# Comparing minibinder variants against a DUF2383 domain-containing protein

Target, a DUF2383 domain-containing protein from Latilactobacillus: MPIQATTVPTTEYVIKLNRLLEKFVVFETVFDEYAQTCRNISLGKCLVNENLETLKLYFEQNLTVLRQFVAQAGSVEPPIVFEQINQELQNALADYVVATETMVDSLEGDELTVYQRIILGRSEQTVQRQRINQVLQAISKVSF

Starting binder: NNLSIKERVEIIQKKEKKRRKYLKKELKKIREKRQKIDKENGGKNADKIVDAFLEEYDKLAKEQIAKAS

This is the structural model for those sequences.
């Protein structure tokens, strides 16, 4: 088996990663907006207190799509050089889903509990974005 | 056409920053429109107004995910 074929599989992986992250950024941005909407409701800046149930429905719909997206991302087999880095990516995506689940689950508590859980979930989502950025930096540093 | 892995990662990071900025701007427009309509209606029909704006958020997300495919 020729060893010199490693740049083609690594390029294909990075191209797939690019497409994955183009979609993931949409989820991140939408969930950030939903979290801001929850905060506005909790602070009394919205006339629509009864709308938390509707907002929770949209959160759950997008969370379901996100879960399917993350599961599909986990089925991509990385080249050997990126196996550890890809595992870290998959862990960060999974932990992002958990952070989002925390936010959705909080929408049924009292207003103080909802506000506190939204802040914690958003903070944890940020941690997972930082892990993804570290994955990208690690990929850029691999020599061939 | 022969971009290095490092160059491809730099493109990814640049694309993510640009896409996030665009989406934040569009979602802010939707939020401000919602807030204006809520104020003009004095809180009447709040359920329908929230549903309409959540549908706008969902439509934007679907379009952007499809565009990335």
């Amino acid at each position: 088996m020729p060893i010199q074929a490693t740049t083609v599989p690594t390029t294909e992986y990075v191209i797939k990663l690019n497409r994955l992250l183009e979609k993931f950024v949409v989820f991140e941005t939408v969930f950030d907006e939903y979290a801001q909407t929850c905060r506005n409701i909790s602070l009394g800046k919205c006339l629509v207190n009864e709308n938390l149930e509707t907002l929770k429905l949209y959160f759950e719909q997008n969370l379901t799509v996100l879960r399917q997206f993350v599961a599909q991302a986990g089925s991509v087999e990385p080249p050997i050089v990126f196996e550890q880095i890809n595992q870290e990516l998959q862990n960060a995506l999974a932990d992002y889903v958990v952070a989002t689940e925390t936010m959705v689950d909080s929408l049924e508590g009292d207003e103080l509990t909802v506000y506190q859980r939204i802040i914690l979930g958003r903070s944890e989502q940020t941690v997972q974005r930082q892990r993804i950025n570290q994955v990208l930096q690690a990929i850029s540093k691999v020599s061939f | 056409n022969n971009l290095s892995i490092k160059e491809r990662v730099e493109i990814i990071q640049k694309k993510e920053k640009k896409r996030r900025k665009y989406l934040k701007k569009e979602l802010k427009k939707i939020r401000e429109k919602r807030q204006k309509i809520d104020k003009e209606n004095g809180g009447k029909n709040a359920d329908k107004i929230v549903d309409a704006f959540l549908e706008e958020y969902d439509k934007l997300a679907k379009e952007q995910i499809a565009k990335a495919s």

All structures and binding outcomes here are computed predictions, not laboratory measurements.

## 1. I5W+V9S+A46D

With the starting binder as the reference, how does I5W+V9S+A46D fare?

Prediction: This candidate is a much poorer predicted binder, with no reliable placement on the target. In the reference, first-helix residues Ile5 and Val9 cover a hydrophobic target patch that includes Val14, Leu136 and Ile139. Tryptophan may crowd it and serine underfill it, but neither effect can be separated from the charge added at binder position 46.

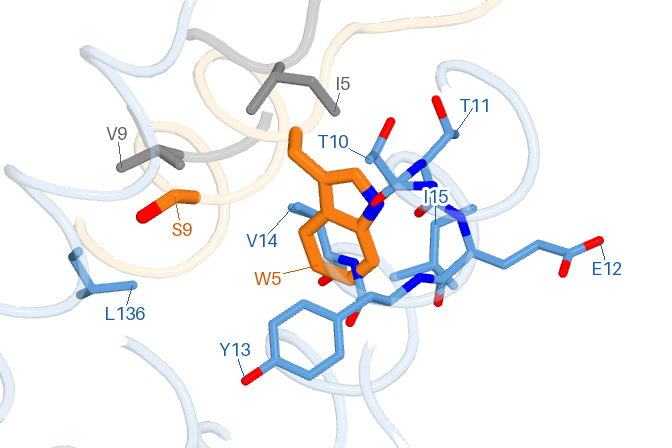
I5W+V9S overlaid on the reference pose near target Thr11, Val14 and Leu136, with old side chains gray, new ones orange and target residues blue. Each close-up shows one of several predicted models, with close polar atoms joined by dashes; the description keeps to bonds found in a majority of the models.

## 2. V9H

What does histidine alone do at binder position 9?

Prediction: V9H is computed to be strongly unfavorable. Valine nestles against target Leu136, Ile139 and Ser140, whereas the candidate finds no dependable bound arrangement. A larger, polar ring probably fits this mostly nonpolar spot badly.

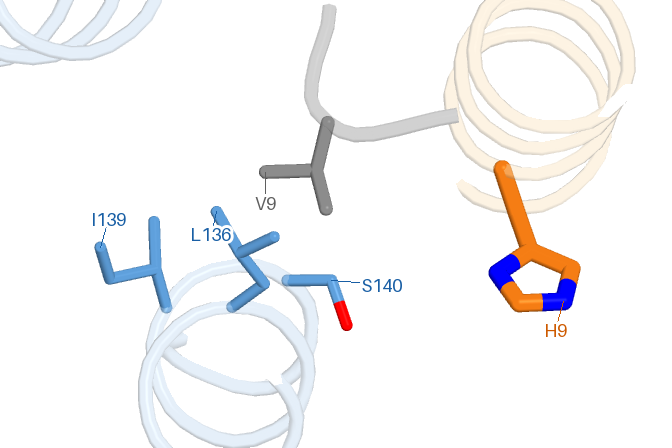
V9H overlaid on the reference pose beside target Leu136, Ile139 and Ser140.

## 3. Q13N+K24Q+D38A

How does Q13N+K24Q+D38A, along the first helix, compare?

Prediction: Predicted binding is about the same, so the reference stays. Binder positions 13 and 24 only graze the target before and after. Binder Ala38 gains contact with target Val48, without evident net benefit.

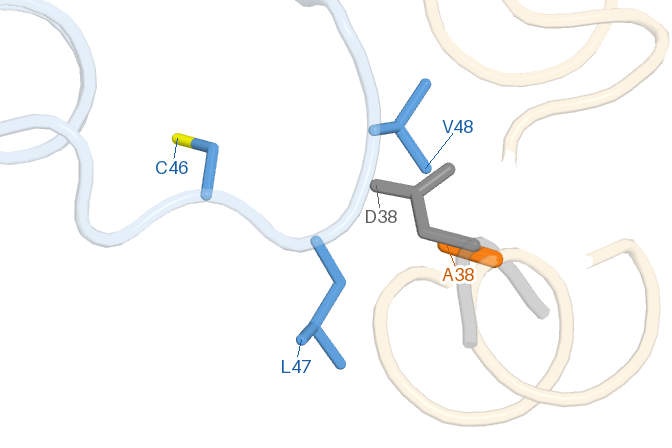
D38A near target Cys46, Leu47 and Val48.

## 4. V9Y

What if binder Val9 becomes tyrosine?

Prediction: The result is a far poorer predicted binder. Valine's fit against target Leu136, Ile139 and Ser140 gives way to an uncertain pose. Together with histidine, this suggests there is too little room for a ring.

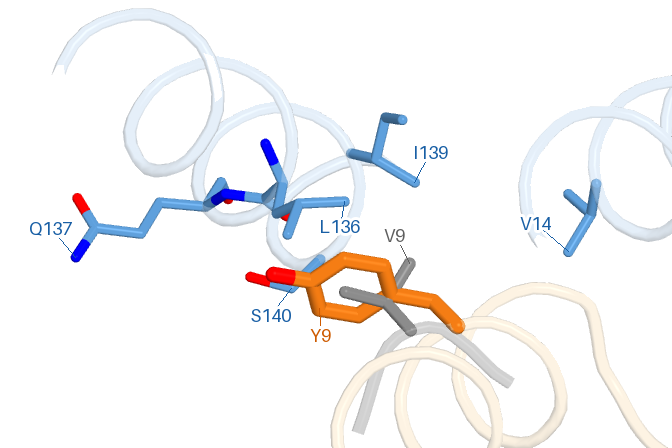
V9Y among target Val14, Leu136, Ile139 and Ser140.

## 5. S69T

What follows from S69T at the binder's C-terminus?

Prediction: The mutation is computed to be neutral and is not kept. Serine merely brushes target Lys23 and threonine makes no lasting contact, so the added methyl group apparently goes unused.

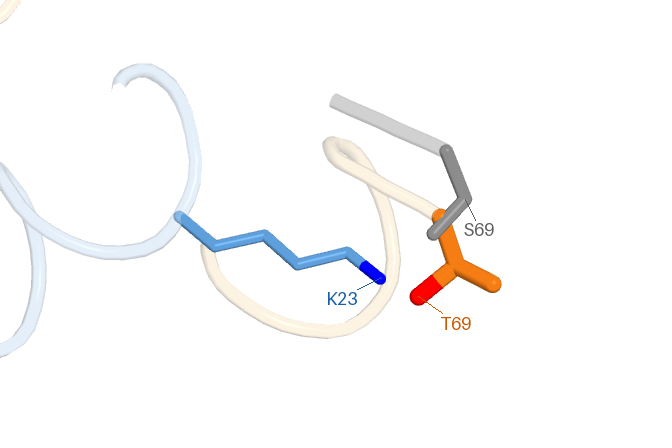
S69T near target Lys23.

## 6. V50F

How does V50F, in the second helix, affect the design?

Prediction: This is a much better predicted binder and becomes the reference. Valine hardly reaches target Asn51, while phenylalanine lies against Thr37, Asn51 and Leu55. The larger side chain plausibly fills empty space. Elsewhere, binder Ile12 gains contact with target Leu21, and binder Arg19 loses its hydrogen bond to the target's Glu22 backbone.

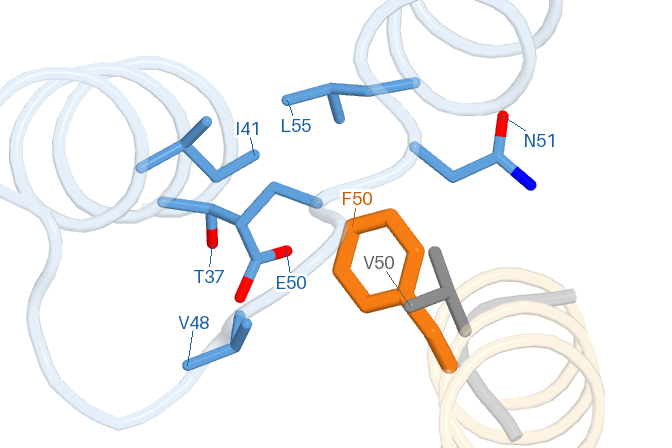
V50F among target Thr37, Asn51 and Leu55.

## 7. D47M

What happens when nearby binder Asp47 becomes methionine?

Prediction: D47M is computed to be highly unfavorable, leaving no trustworthy pose. Aspartate only skims target Asn49 and Asn51 in the reference, so its contacts do not explain so large an effect.

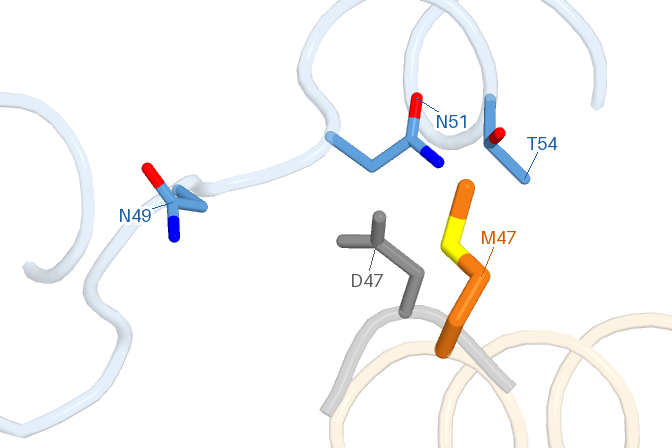
D47M overlaid on the reference pose near target Asn49, Asn51 and Thr54.

## 8. R19I+A46S+L54H

Where does R19I+A46S+L54H stand against the reference?

Prediction: It is a better predicted binder, and all three mutations carry forward. Binder His54 keeps leucine's contacts with target Tyr34 and Tyr58, gives up Thr54 and Leu55, and adds a hydrogen bond to Tyr34. A polar ring may suit these tyrosines. Binder Ile19 meets target Glu22 as well as Val25, and binder Ser46 settles against target Asn49. No single mutation can take the credit.

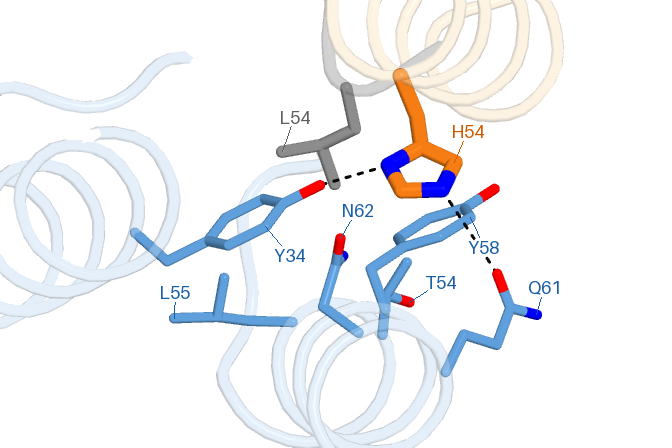
L54H beside target Tyr34, Thr54, Leu55 and Tyr58.

## 9. F50Q

What does glutamine do in place of binder Phe50?

Prediction: Computed binding changes little, and Phe50 stays. The ring now rests on target Glu50, Thr54 and Tyr58, whereas glutamine makes only glancing contacts. An aromatic residue thus seems dispensable in this background. New contacts elsewhere, including a backbone hydrogen bond between binder Arg8 and target Asn18, may compensate.

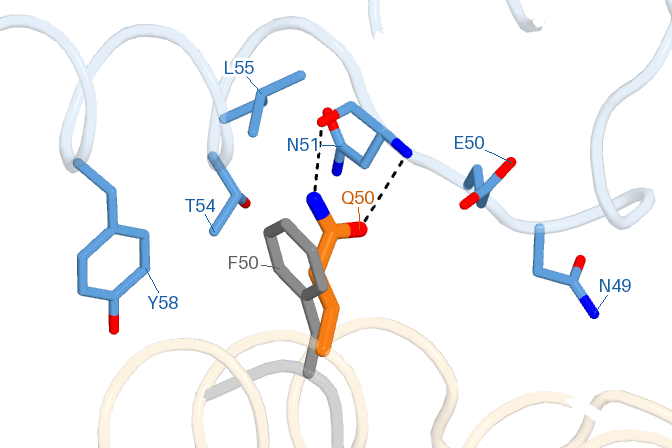
F50Q near target Asn49, Glu50, Thr54 and Tyr58.

## 10. R31W+F50D+I65V

How does the design respond to R31W+F50D+I65V?

Prediction: The combination is computed to be strongly unfavorable. Binder Trp31 trades a salt bridge with target Glu33 for contact with Thr37 and Glu50, and the shorter binder Val65 no longer reaches target Phe27. Binder Asp50 loses the ring's packing and may be repelled by target Glu50. Hydrogen bonds to target Tyr34 and Tyr58 also vanish. Each mutation's share is unresolved.

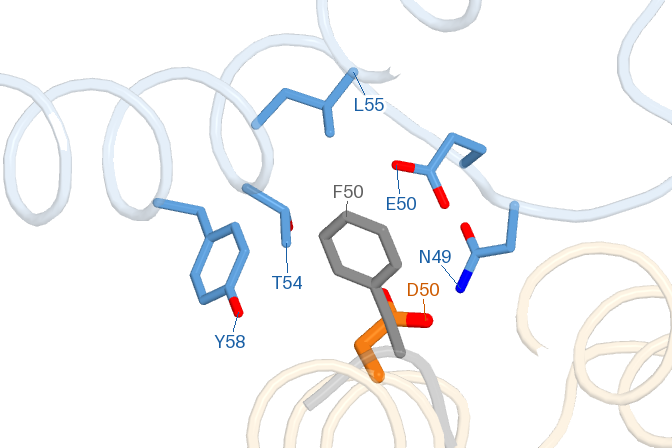
F50D near target Asn49, Glu50, Thr54 and Tyr58.

## 11. R31G

What if binder Arg31 alone becomes glycine?

Prediction: This is a comparable predicted binder, and the reference is unchanged. The salt bridge to target Glu33 disappears while other first-helix contacts shift. Losing that bridge is therefore unlikely to explain candidate 10 by itself.

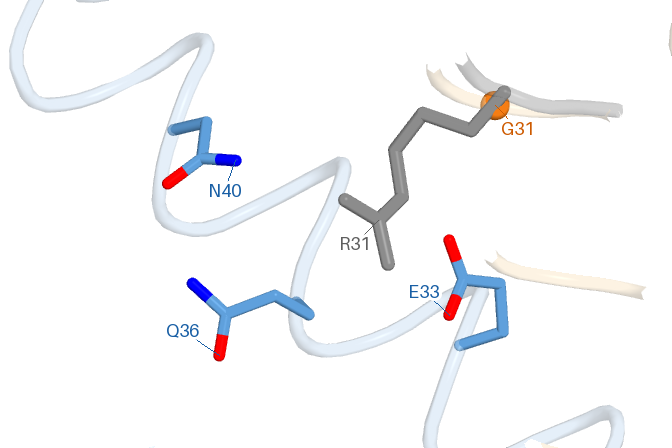
R31G near target Glu33, Gln36 and Asn40.

## 12. K24S

What comes of shortening binder Lys24 to serine?

Prediction: Predicted binding holds steady, and K24S is not adopted. Lysine pairs with target Asp32 in the reference, while serine just grazes target Thr29. This salt bridge also seems expendable, perhaps because water competes for the charges.

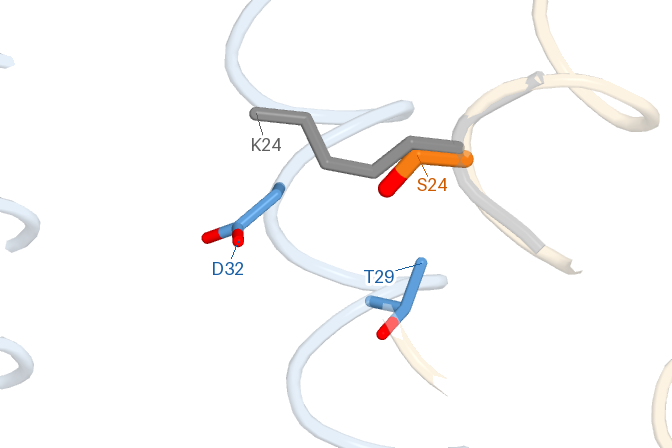
K24S beside target Thr29 and Asp32.

## 13. A68Q

How does A68Q, at the end of the second helix, fare?

Prediction: A poorer predicted binder results. Alanine sits against target Glu22 and Lys23, but glutamine retains only Glu22. A small side chain may let this end of the helix lie closer to the target.

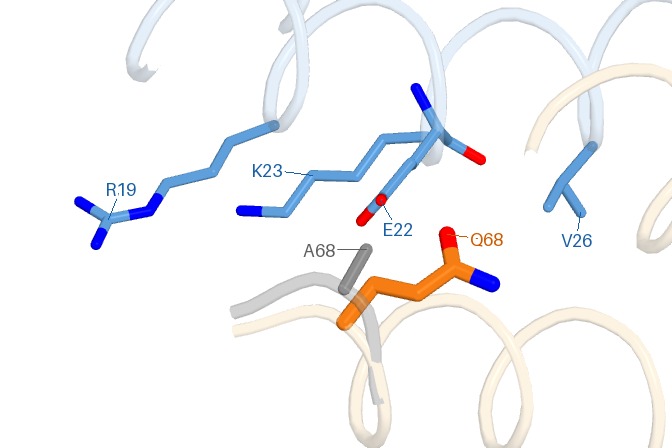
A68Q near target Arg19, Glu22, Lys23 and Val26.

## 14. V9L+Q35W+A68D

What is the effect of V9L+Q35W+A68D?

Prediction: Together they are computed to be unfavorable. Binder Leu9 loses valine's contact with target Leu136, and binder Asp68 replaces alanine's packing with a negative charge beside target Glu22. Binder Trp35 leans on target Leu47, which glutamine scarcely reached. Poorer shape fit or charge repulsion could outweigh that gain, though neither is isolated.

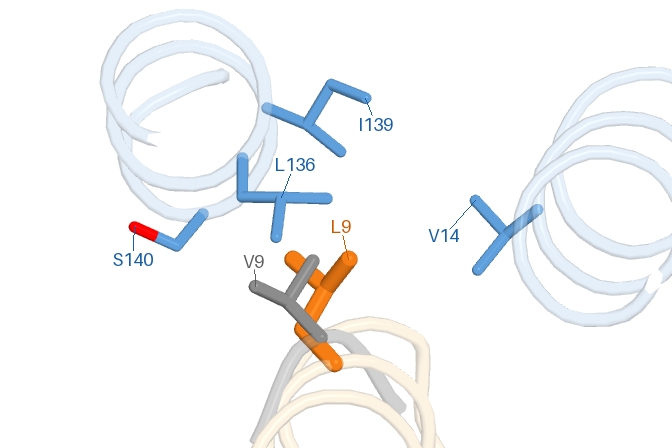
V9L among target Val14, Leu136, Ile139 and Ser140.

## 15. K39V

How does valine compare with binder Lys39?

Prediction: K39V is computed to be roughly neutral and is left out. Lysine makes only faint contact with target Leu47 and valine none that persists, suggesting a peripheral position.

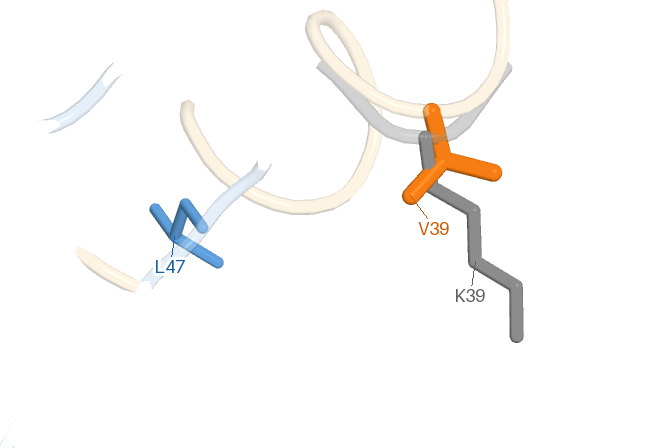
K39V near target Leu47.

## 16. F53K

What happens with lysine in place of binder Phe53?

Prediction: F53K is computed to be favorable and joins the reference. Phenylalanine has no stable target contact, whereas lysine reaches from the second helix to form a salt bridge with target Glu50. Hydrogen bonds also appear from binder Gln35 and Ser46 to the target backbone at Lys45, Val48 and Asn49. The charge pair may help seat the binder along this loop.

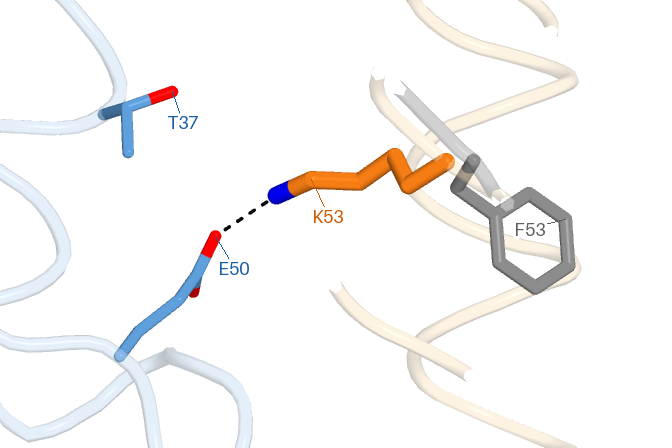
F53K beside target Thr37 and Glu50.

## 17. I12Y+E16L+H54L

How does I12Y+E16L+H54L compare with the reference?

Prediction: This candidate is a poorer predicted binder and is set aside. Binder Tyr12 reaches target Val14 but loses Leu21 and Leu136. Binder Leu16 adds packing but forfeits the salt bridge to target Arg129, and binder Leu54 cannot keep histidine's hydrogen bond to target Tyr34. Any of these losses could contribute.

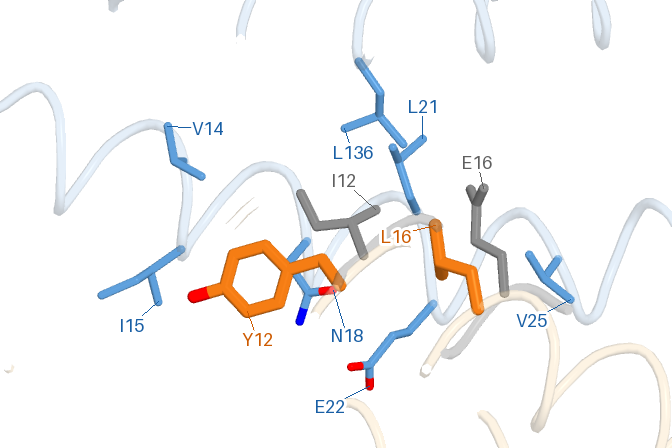
I12Y+E16L near target Val14, Asn18, Leu21, Val25 and Leu136.

## The best predicted binder

Candidate 16 ranks highest. It carries R19I+A46S+V50F+F53K+L54H and is a far better predicted binder than the start, with a confidently modelled interface.

Its sequence: NNLSIKERVEIIQKKEKKIRKYLKKELKKIREKRQKIDKENGGKNSDKIFDAKHEEYDKLAKEQIAKAS

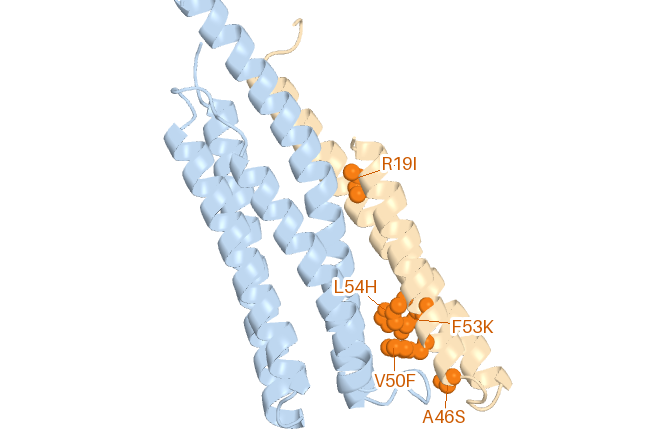
The final complex, with the target pale blue, the binder pale orange and side chains that differ from the start as orange spheres.

## What this target wants from a binder

On the binder's first helix, the predictions favor branched hydrophobic residues, Ile5, Val9 and Ile12, over the target patch of Val14, Leu21, Leu136 and Ile139. The evidence is clearest for compact Val9. The favored design also keeps binder Glu16 paired with target Arg129 and places binder Ile19 against target Val25, though neither is tested alone.

On the second helix, they favor a side chain with more reach than valine at position 50: phenylalanine, with glutamine comparable in a later background. They also favor a positive charge at 53 facing target Glu50 and a small residue at 68. Binder Ser46 and His54, supported only as part of a combination, hydrogen-bond to the target's loop and Tyr34 respectively.

The salt bridges from binder positions 24 and 31 each appear optional. The predictions argue against rings at binder position 9, methionine at 47 and glutamine at 68 and, less certainly, against aspartate at 50 or 68, where it approaches a target glutamate.